Antibody Fv variants against a TusA family sulfurtransferase

The target is a sulfurtransferase TusA family protein from Myxococcota, with this sequence: MAAHELDCKGLNCPMPIVRLSQAMRRLTAGEVIVIEADDPAFRADLEAWVRRFGHVIETFDAVTDRIVRATVKKS

The starting Fv, numbered sequentially along each of VH and VL, is: VH: EVQLVESGGGLVQPGGSLRLSCAASGFTVSSNDMTWVRQAPGKGLEWIGYIYGYRGDIYYASWAKSRSTISRDTSKNTVYLQMGSLRAEDMAVYYCARGVSSGAMRFDAWGQGTTVTVSS VL: AIRMTQSPSSFSASTGDRVTITCQASESFEFLLSWYQQKPGKAPKLLIYYADELESGVPSRFSGSGSGTDFTLTISSLQPEDFATYYCAQIVVSGGIQWVFGGGTKVEIK

Backbone model:
């Protein structure tokens, strides 16, 4: 099965996390989702969100100076 | 040192308009979210609108959208609120606030407010 | 209409009391909630963001909790400077982005 993906480039905080939260409701534990965003607040929002809900950031990569890609695992 | 100073309050007539300024120092308005919030005498806080610093997108409270304009002048490091068709319920202290980059409703610096009085 | 219900609207308490204030939204993202303190004639002051994260410089007697639509601010041992009005605030995204405050809770000296 292809990995779940979200393209949140161009979305302002908090919308990338809103979209991620909605998508996570459709996942089961152990599934991963890949999200791209370019809002400078995204990393801090993501870190707070995963800490609160017990998910795991598996990878966090800079794609460009502005675009980041994160792989997040549902716990 | 972060500071926000609202100005432009005073006495206005019903049906008139207001134009408030929020002069910022110690940070750049174009790098931070900026919001306007008001508080009528003896009442709670009411959000008016928000300008997102990164892209400058503007969001308004549903009640404010038809008669309010939020804007910024980055060269003066200032945010503005214009509101028309004023009514008695618009009598309030108007605050501006700065939002830091993380978290919804994380407004960590506020001005002292400017008072708008609507004559009867 | 999008509403936040904050309870109680007011109450009296003594120094040293444990104080609990609740906030309920009709719809929300469960972590996108902040708490503010306001004293008469002053601007609001941020206490808590992301529902449970303490803003820098805020005493540790303040804490936030909650999930779903139900959120709580707790003051573990009320101090004289804590008599104030408290507001929750959150983002609601259904039908567009709206920032909504609760109606406030006034904590008065007993």
């Amino acid at each position: 099965m292809a990995a779940h993906e979200l393209d949140c480039k161009g979305l302002n905080c908090p919308m990338p996390i809103v979209r991620l939260s909605q998508a996570m409701r459709r996942l089961t534990a152990g599934e991963v989702i890949v999200i791209e965003a370019d809002d400078p607040a995204f990393r801090a929002d993501l870190e707070a969100w995963v800490r609160r809900f017990g998910h795991v950031i598996e990878t966090f990569d800079a794609v460009t100076d502005r675009i980041v890609r994160a792989t997040v695992k549902k716990s | 040192e972060v500071q926000l100073v609202e100005s432009g309050g005073g006495l206005v007539q019903p049906g008139g308009s207001l134009r408030l300024s929020c002069a910022a120092s110690g940070f750049t308005v174009s790098s931070n979210d900026m919001t306007w919030v008001r508080q009528a005498p003896g009442k709670g806080l009411e959000w008016i609108g928000y300008i997102y610093g990164y892209r400058g997108d503007i969001y308004y409270a549903s009640w404010a959208k038809s008669r309010s304009t939020i804007s910024r002048d980055t060269s003066k490091n200032t945010v503005y609120l214009q509101m028309g068709s004023l009514r008695a319920e618009d009598m309030a202290v108007y605050y501006c606030a700065r939002g830091v980059s993380s978290g919804a409703m994380r407004f960590d610096a506020w001005g002292q407010g400017t008072t708008v009085t609507v004559s009867s | 209409a999008i509403r936040m219900t904050q309870s109680p609207s007011s109450f009296s308490a003594s120094t040293g009391d444990r104080v609990t204030i609740t906030c309920q939204a009709s719809e929300s993202f469960e972590f996108l909630l902040s708490w503010y303190q306001q004293k008469p004639g002053k601007a609001p002051k941020l206490l808590i963001y992301y529902a449970d994260e303490l803003e820098s410089g805020v005493p540790s007697r303040f804490s936030g909790s909650g999930s779903g639509t139900d959120f709580t601010l707790t003051i573990s041992s009320l101090q004289p400077e804590d008599f104030a009005t408290y507001y929750c605030a959150q983002i609601v995204v259904s039908g567009g982005i709206q920032w909504v405050f609760g109606g406030g809770t006034k904590v008065e000296i007993k």

All structures and binding effects described here are predicted by computation, and none is measured in the lab.

VL Glu30→Val together with VL Ile91→Met is predicted to have little effect on binding. In CDR-L1, the glutamate rests against the target's Phe53, while valine only grazes Phe53 and Arg52. In CDR-L3, methionine takes over the isoleucine's contact with target Pro14, one nonpolar side chain standing in for another. The starting design remains the incumbent.

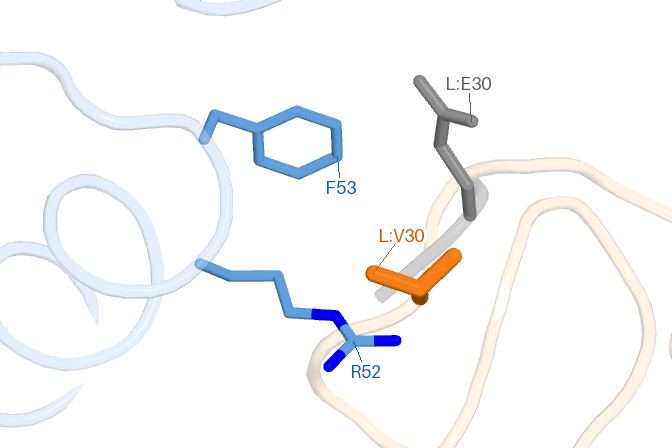
VL Glu30→Val near target Arg52 and Phe53, with the old side chain in gray, the new one in orange and target residues in blue. Each close-up shows one of several predicted models, with close polar atoms joined by dashes; the discussion ignores those that don't recur across predictions.

In terms of binding the target, VL Tyr50→Trp presumably makes the Fv inferior to the incumbent. This CDR-L2 tyrosine lies against Asp45 and Ala48 on a target helix and hydrogen-bonds to Asp45. Tryptophan covers the same residues without making that bond, which suggests that an aromatic ring alone is not enough. The tyrosine stays.

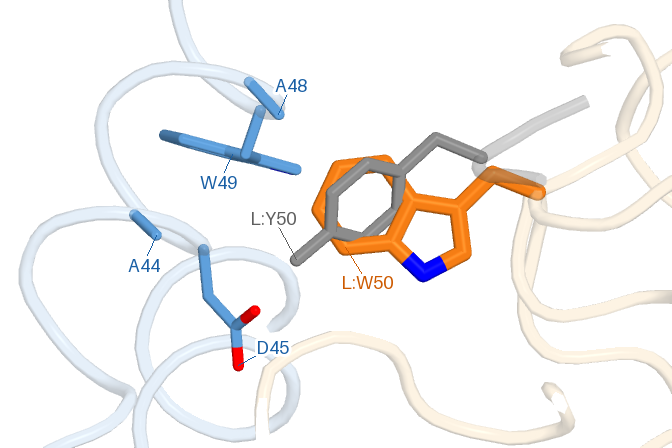
VL Tyr50→Trp beside target Ala44, Asp45, Ala48 and Trp49.

The takeaway for VH Tyr50→Gly, in CDR-H2, is that predicted binding deteriorates. The tyrosine only brushes target Cys13, and glycine makes no lasting contact. However, nearby VH Tyr52 loses its hydrogen bonds to target Asp39 and the Cys13 backbone. The ring at VH position 50 probably helps hold that neighbor in place, and it is retained.

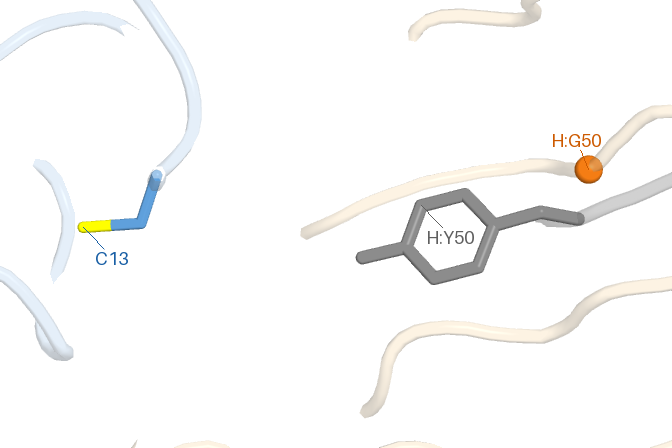
VH Tyr50→Gly near target Cys13.

Predicted affinity after VL Ile97→Ala is essentially unchanged. The CDR-L3 isoleucine leans on the target's Met15, which alanine is too short to reach. That hydrophobic contact seems to contribute little, but removing it brings no gain, so the incumbent stands.

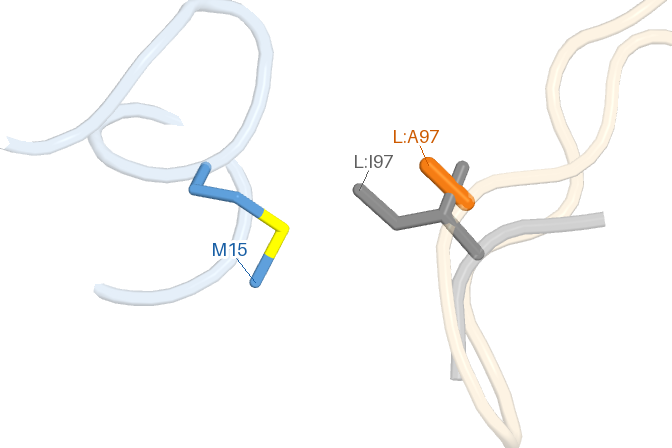
VL Ile97→Ala near target Met15.

The computed verdict on VL Tyr50→Val is reduced binding. Valine gives up the hydrogen bond to target Asp45 and the contact with Asp45 and Ala48, leaving only a faint touch on Arg52. With both a larger and a smaller side chain faring worse, the site appears to suit tyrosine's combination of reach and hydroxyl. The replacement is dropped.

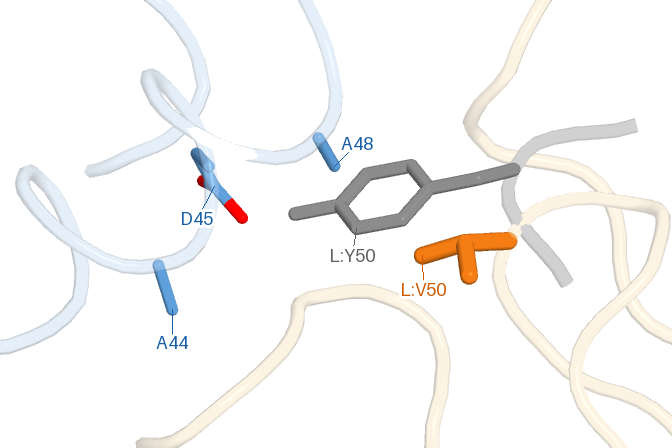
VL Tyr50→Val beside target Ala44, Asp45 and Ala48.

In silico, VH Met34→Thr with VH Tyr54→Trp should raise affinity for the target. Position 34, in CDR-H1, has no steady contact with either side chain. In CDR-H2, the tyrosine sits on target Pro40 and hydrogen-bonds to Arg66 and the Asp38 backbone. Tryptophan spreads across Asp38, Asp39 and Pro40 and bonds to Asn12 and Asp39 instead, while VH Tyr52 lets go of Asp39. The broader ring plausibly fits these target loops better, though the two replacements are not tested apart. Both are carried into the new incumbent.

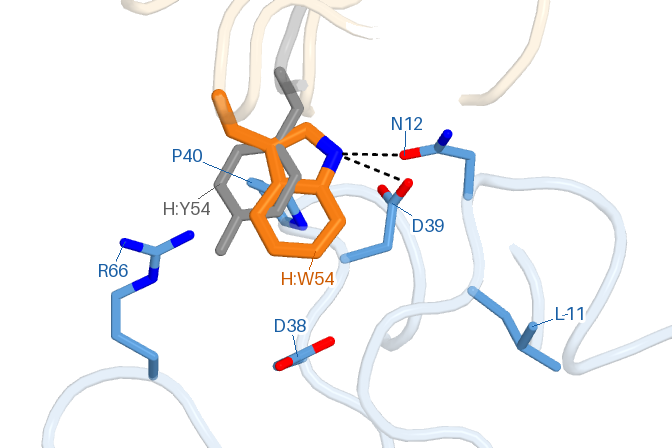
VH Tyr54→Trp among target Leu11, Asn12, Asp38, Asp39, Pro40 and Arg66.

VL Phe29→Ser is expected to weaken binding. The CDR-L1 phenylalanine covers Ile17, Val18 and Ser21 on a target helix, and serine holds none of these contacts. A small polar side chain likely leaves this mostly hydrophobic patch exposed, and the phenylalanine is kept.

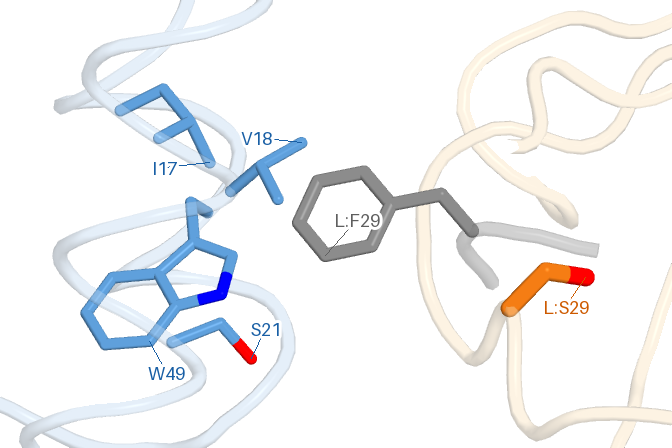
VL Phe29→Ser facing target Ile17, Val18, Ser21 and Trp49.

As a binder of the target, the VL Ile91→Phe variant is presumably on par with the incumbent. Phenylalanine keeps the isoleucine's contact with target Pro14 and extends to Met15. The position seems to accept a range of nonpolar side chains without rewarding extra bulk, so isoleucine stays.

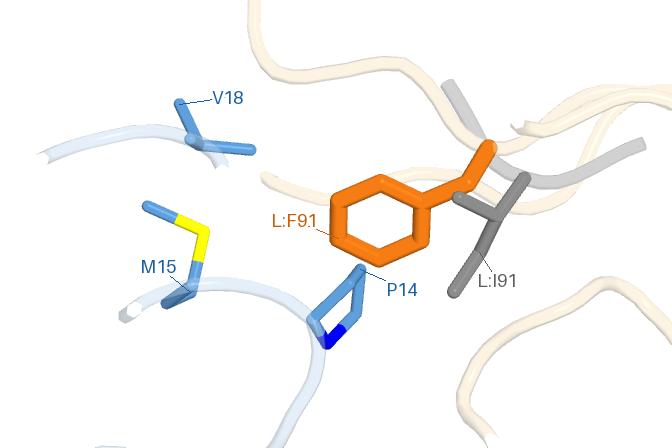
VL Ile91→Phe beside target Pro14, Met15 and Val18.

For VH Trp54→Tyr combined with VH Asp57→Asn, the takeaway is that modelled binding deteriorates. The restored tyrosine touches target Pro40 and bonds to Arg66, but loses the tryptophan's hold on Asn12, Asp38 and Asp39. Further along CDR-H2, asparagine preserves the aspartate's hydrogen bond to target Asn12. The contacts point to position 54 as the cause, although losing the charge at 57 could also matter. Neither replacement is adopted.

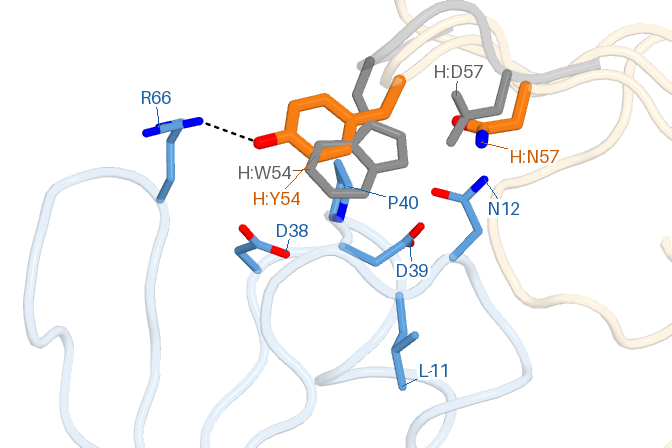
VH Trp54→Tyr and VH Asp57→Asn near target Asn12, Asp38, Asp39, Pro40 and Arg66.

After VL Leu32→Arg and VL Tyr50→Phe, predicted affinity for the target is reduced. The arginine, in CDR-L1, keeps the leucine's contact with target Pro14 and adds a salt bridge to Asp45. Phenylalanine has no hydroxyl and retains only the contact with target Ala48, losing the tyrosine's hydrogen bonds to Asp45. This fits the earlier results at VL position 50, but the arginine may share the blame. The incumbent is unchanged.

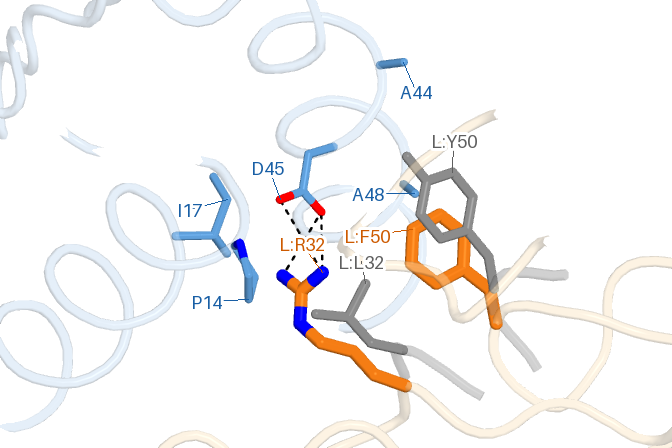
VL Tyr50→Phe and VL Leu32→Arg near target Pro14, Ile17, Ala44, Asp45 and Ala48.

The verdict on VL Ile97→Gln is improved binding in the model. Glutamine trades the isoleucine's contact with target Met15 for a light touch on Met15 and Asn12, which hardly explains the result. The benefit may be indirect, since VH Trp54 now also lies against target Gly10 and Asn12, and VL Tyr50 gains a hydrogen bond to the target's Ala44 backbone. Alanine brought no gain here, so merely removing the isoleucine seems insufficient. This variant becomes the incumbent.

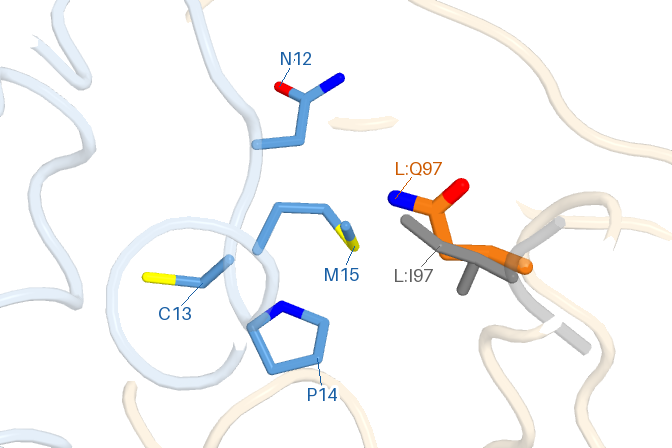
VL Ile97→Gln near target Asn12, Cys13, Pro14 and Met15.

In silico, VL Val93→Lys should lower affinity for the target by a large margin. The CDR-L3 valine nestles against the target's Pro14, Met15 and Val18, whereas lysine makes no stable contact. VH Trp54 and VL Tyr50 also lose the contacts they have just gained, and new salt bridges elsewhere do not compensate. A long, charged side chain probably cannot be accommodated on this nonpolar patch and shifts the pose. Valine is retained.

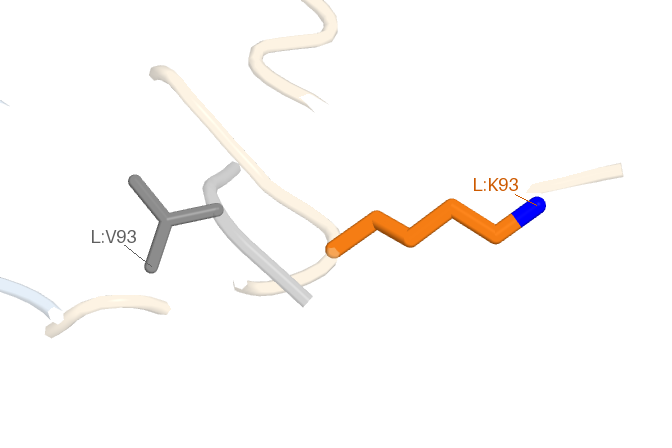
VL Val93→Lys, with the old binder laid onto the new pose and no target residue close enough to draw.

VL Glu53→Tyr is predicted to improve binding. The CDR-L2 glutamate forms a salt bridge with target Arg51, while tyrosine lies against both Arg51 and Ala48. A ring covering this stretch of helix is apparently worth more than the ion pair, perhaps because VL Asp52 already pairs with the same arginine. The tyrosine joins the incumbent.

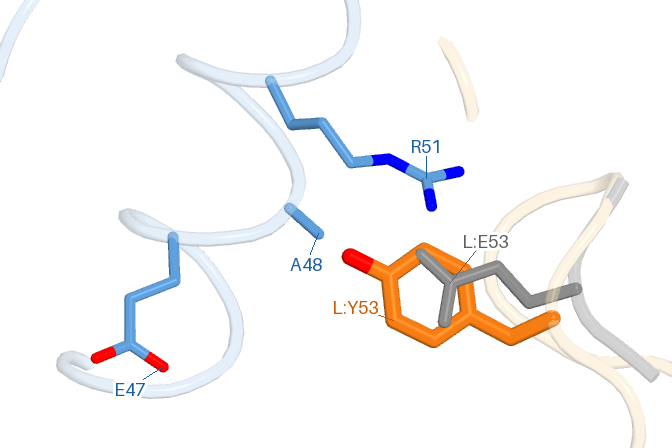
VL Glu53→Tyr beside target Glu47, Ala48 and Arg51.

In terms of binding, VL Asp52→Lys presumably leaves the Fv inferior to the incumbent. The CDR-L2 aspartate forms salt bridges with the target's Arg51 and Arg52. Lysine still touches Arg52, but it breaks those bridges and brings like charges together, the likely reason for the decline. The aspartate stays.

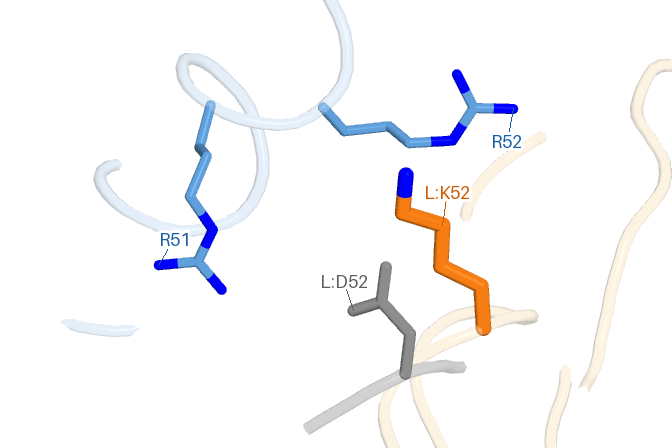
VL Asp52→Lys facing target Arg51 and Arg52.

The takeaway for VL Phe31→Gly is a drop in computed binding. This CDR-L1 ring sits against the target's Ala48, Trp49 and Arg52, and glycine keeps only a marginal contact with Arg52. VL Tyr50 also loses hold of target Ala44, and VL Val93 of target Pro14, so the ring may steady the surrounding interface too. The replacement is not kept.

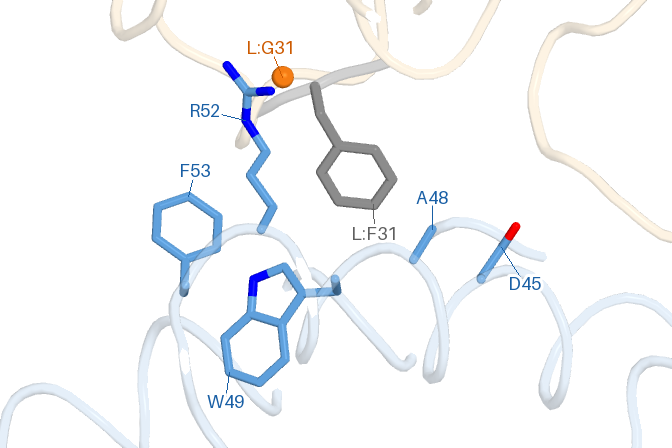
VL Phe31→Gly near target Asp45, Ala48, Trp49, Arg52 and Phe53.

The best design overall carries VH Met34→Thr, VH Tyr54→Trp, VL Glu53→Tyr and VL Ile97→Gln. It is predicted to bind far better than the starting Fv, and its interface is modelled with confidence.

Its sequence is: VH: EVQLVESGGGLVQPGGSLRLSCAASGFTVSSNDTTWVRQAPGKGLEWIGYIYGWRGDIYYASWAKSRSTISRDTSKNTVYLQMGSLRAEDMAVYYCARGVSSGAMRFDAWGQGTTVTVSS VL: AIRMTQSPSSFSASTGDRVTITCQASESFEFLLSWYQQKPGKAPKLLIYYADYLESGVPSRFSGSGSGTDFTLTISSLQPEDFATYYCAQIVVSGGQQWVFGGGTKVEIK

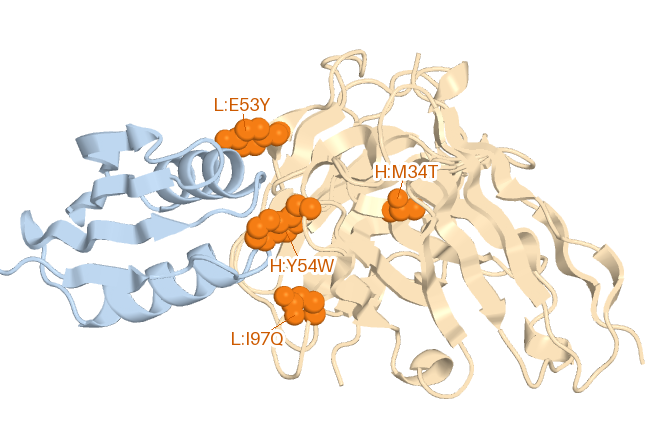
The final complex, with the target in pale blue, the Fv in pale orange and side chains that differ from the start as orange spheres.

On the target's loops around Asn12 and Asp38 to Pro40, the predictions favor aromatic side chains that can also hydrogen-bond: VH Trp54 and VH Tyr52, with VH Tyr50 in apparent support and VH Asp57 bonding to Asn12. The target patch from Pro14 to Ser21 favors nonpolar partners, namely a compact VL Val93 and the ring of VL Phe29. At its edge, VL position 91 tolerates other hydrophobic residues, and glutamine does best of those tried at VL position 97.

Along the target helix from Ala44 to Phe53, the predictions favor VL Tyr50 with its hydroxyl for Asp45, rings at VL Phe31 and VL Tyr53 flanking Ala48, and an acidic VL Asp52 for Arg51 and Arg52. They argue against shrinking the aromatic side chains, replacing VL Tyr50 even with another ring, placing a positive charge opposite the target's arginines and, most strongly, putting lysine at VL position 93.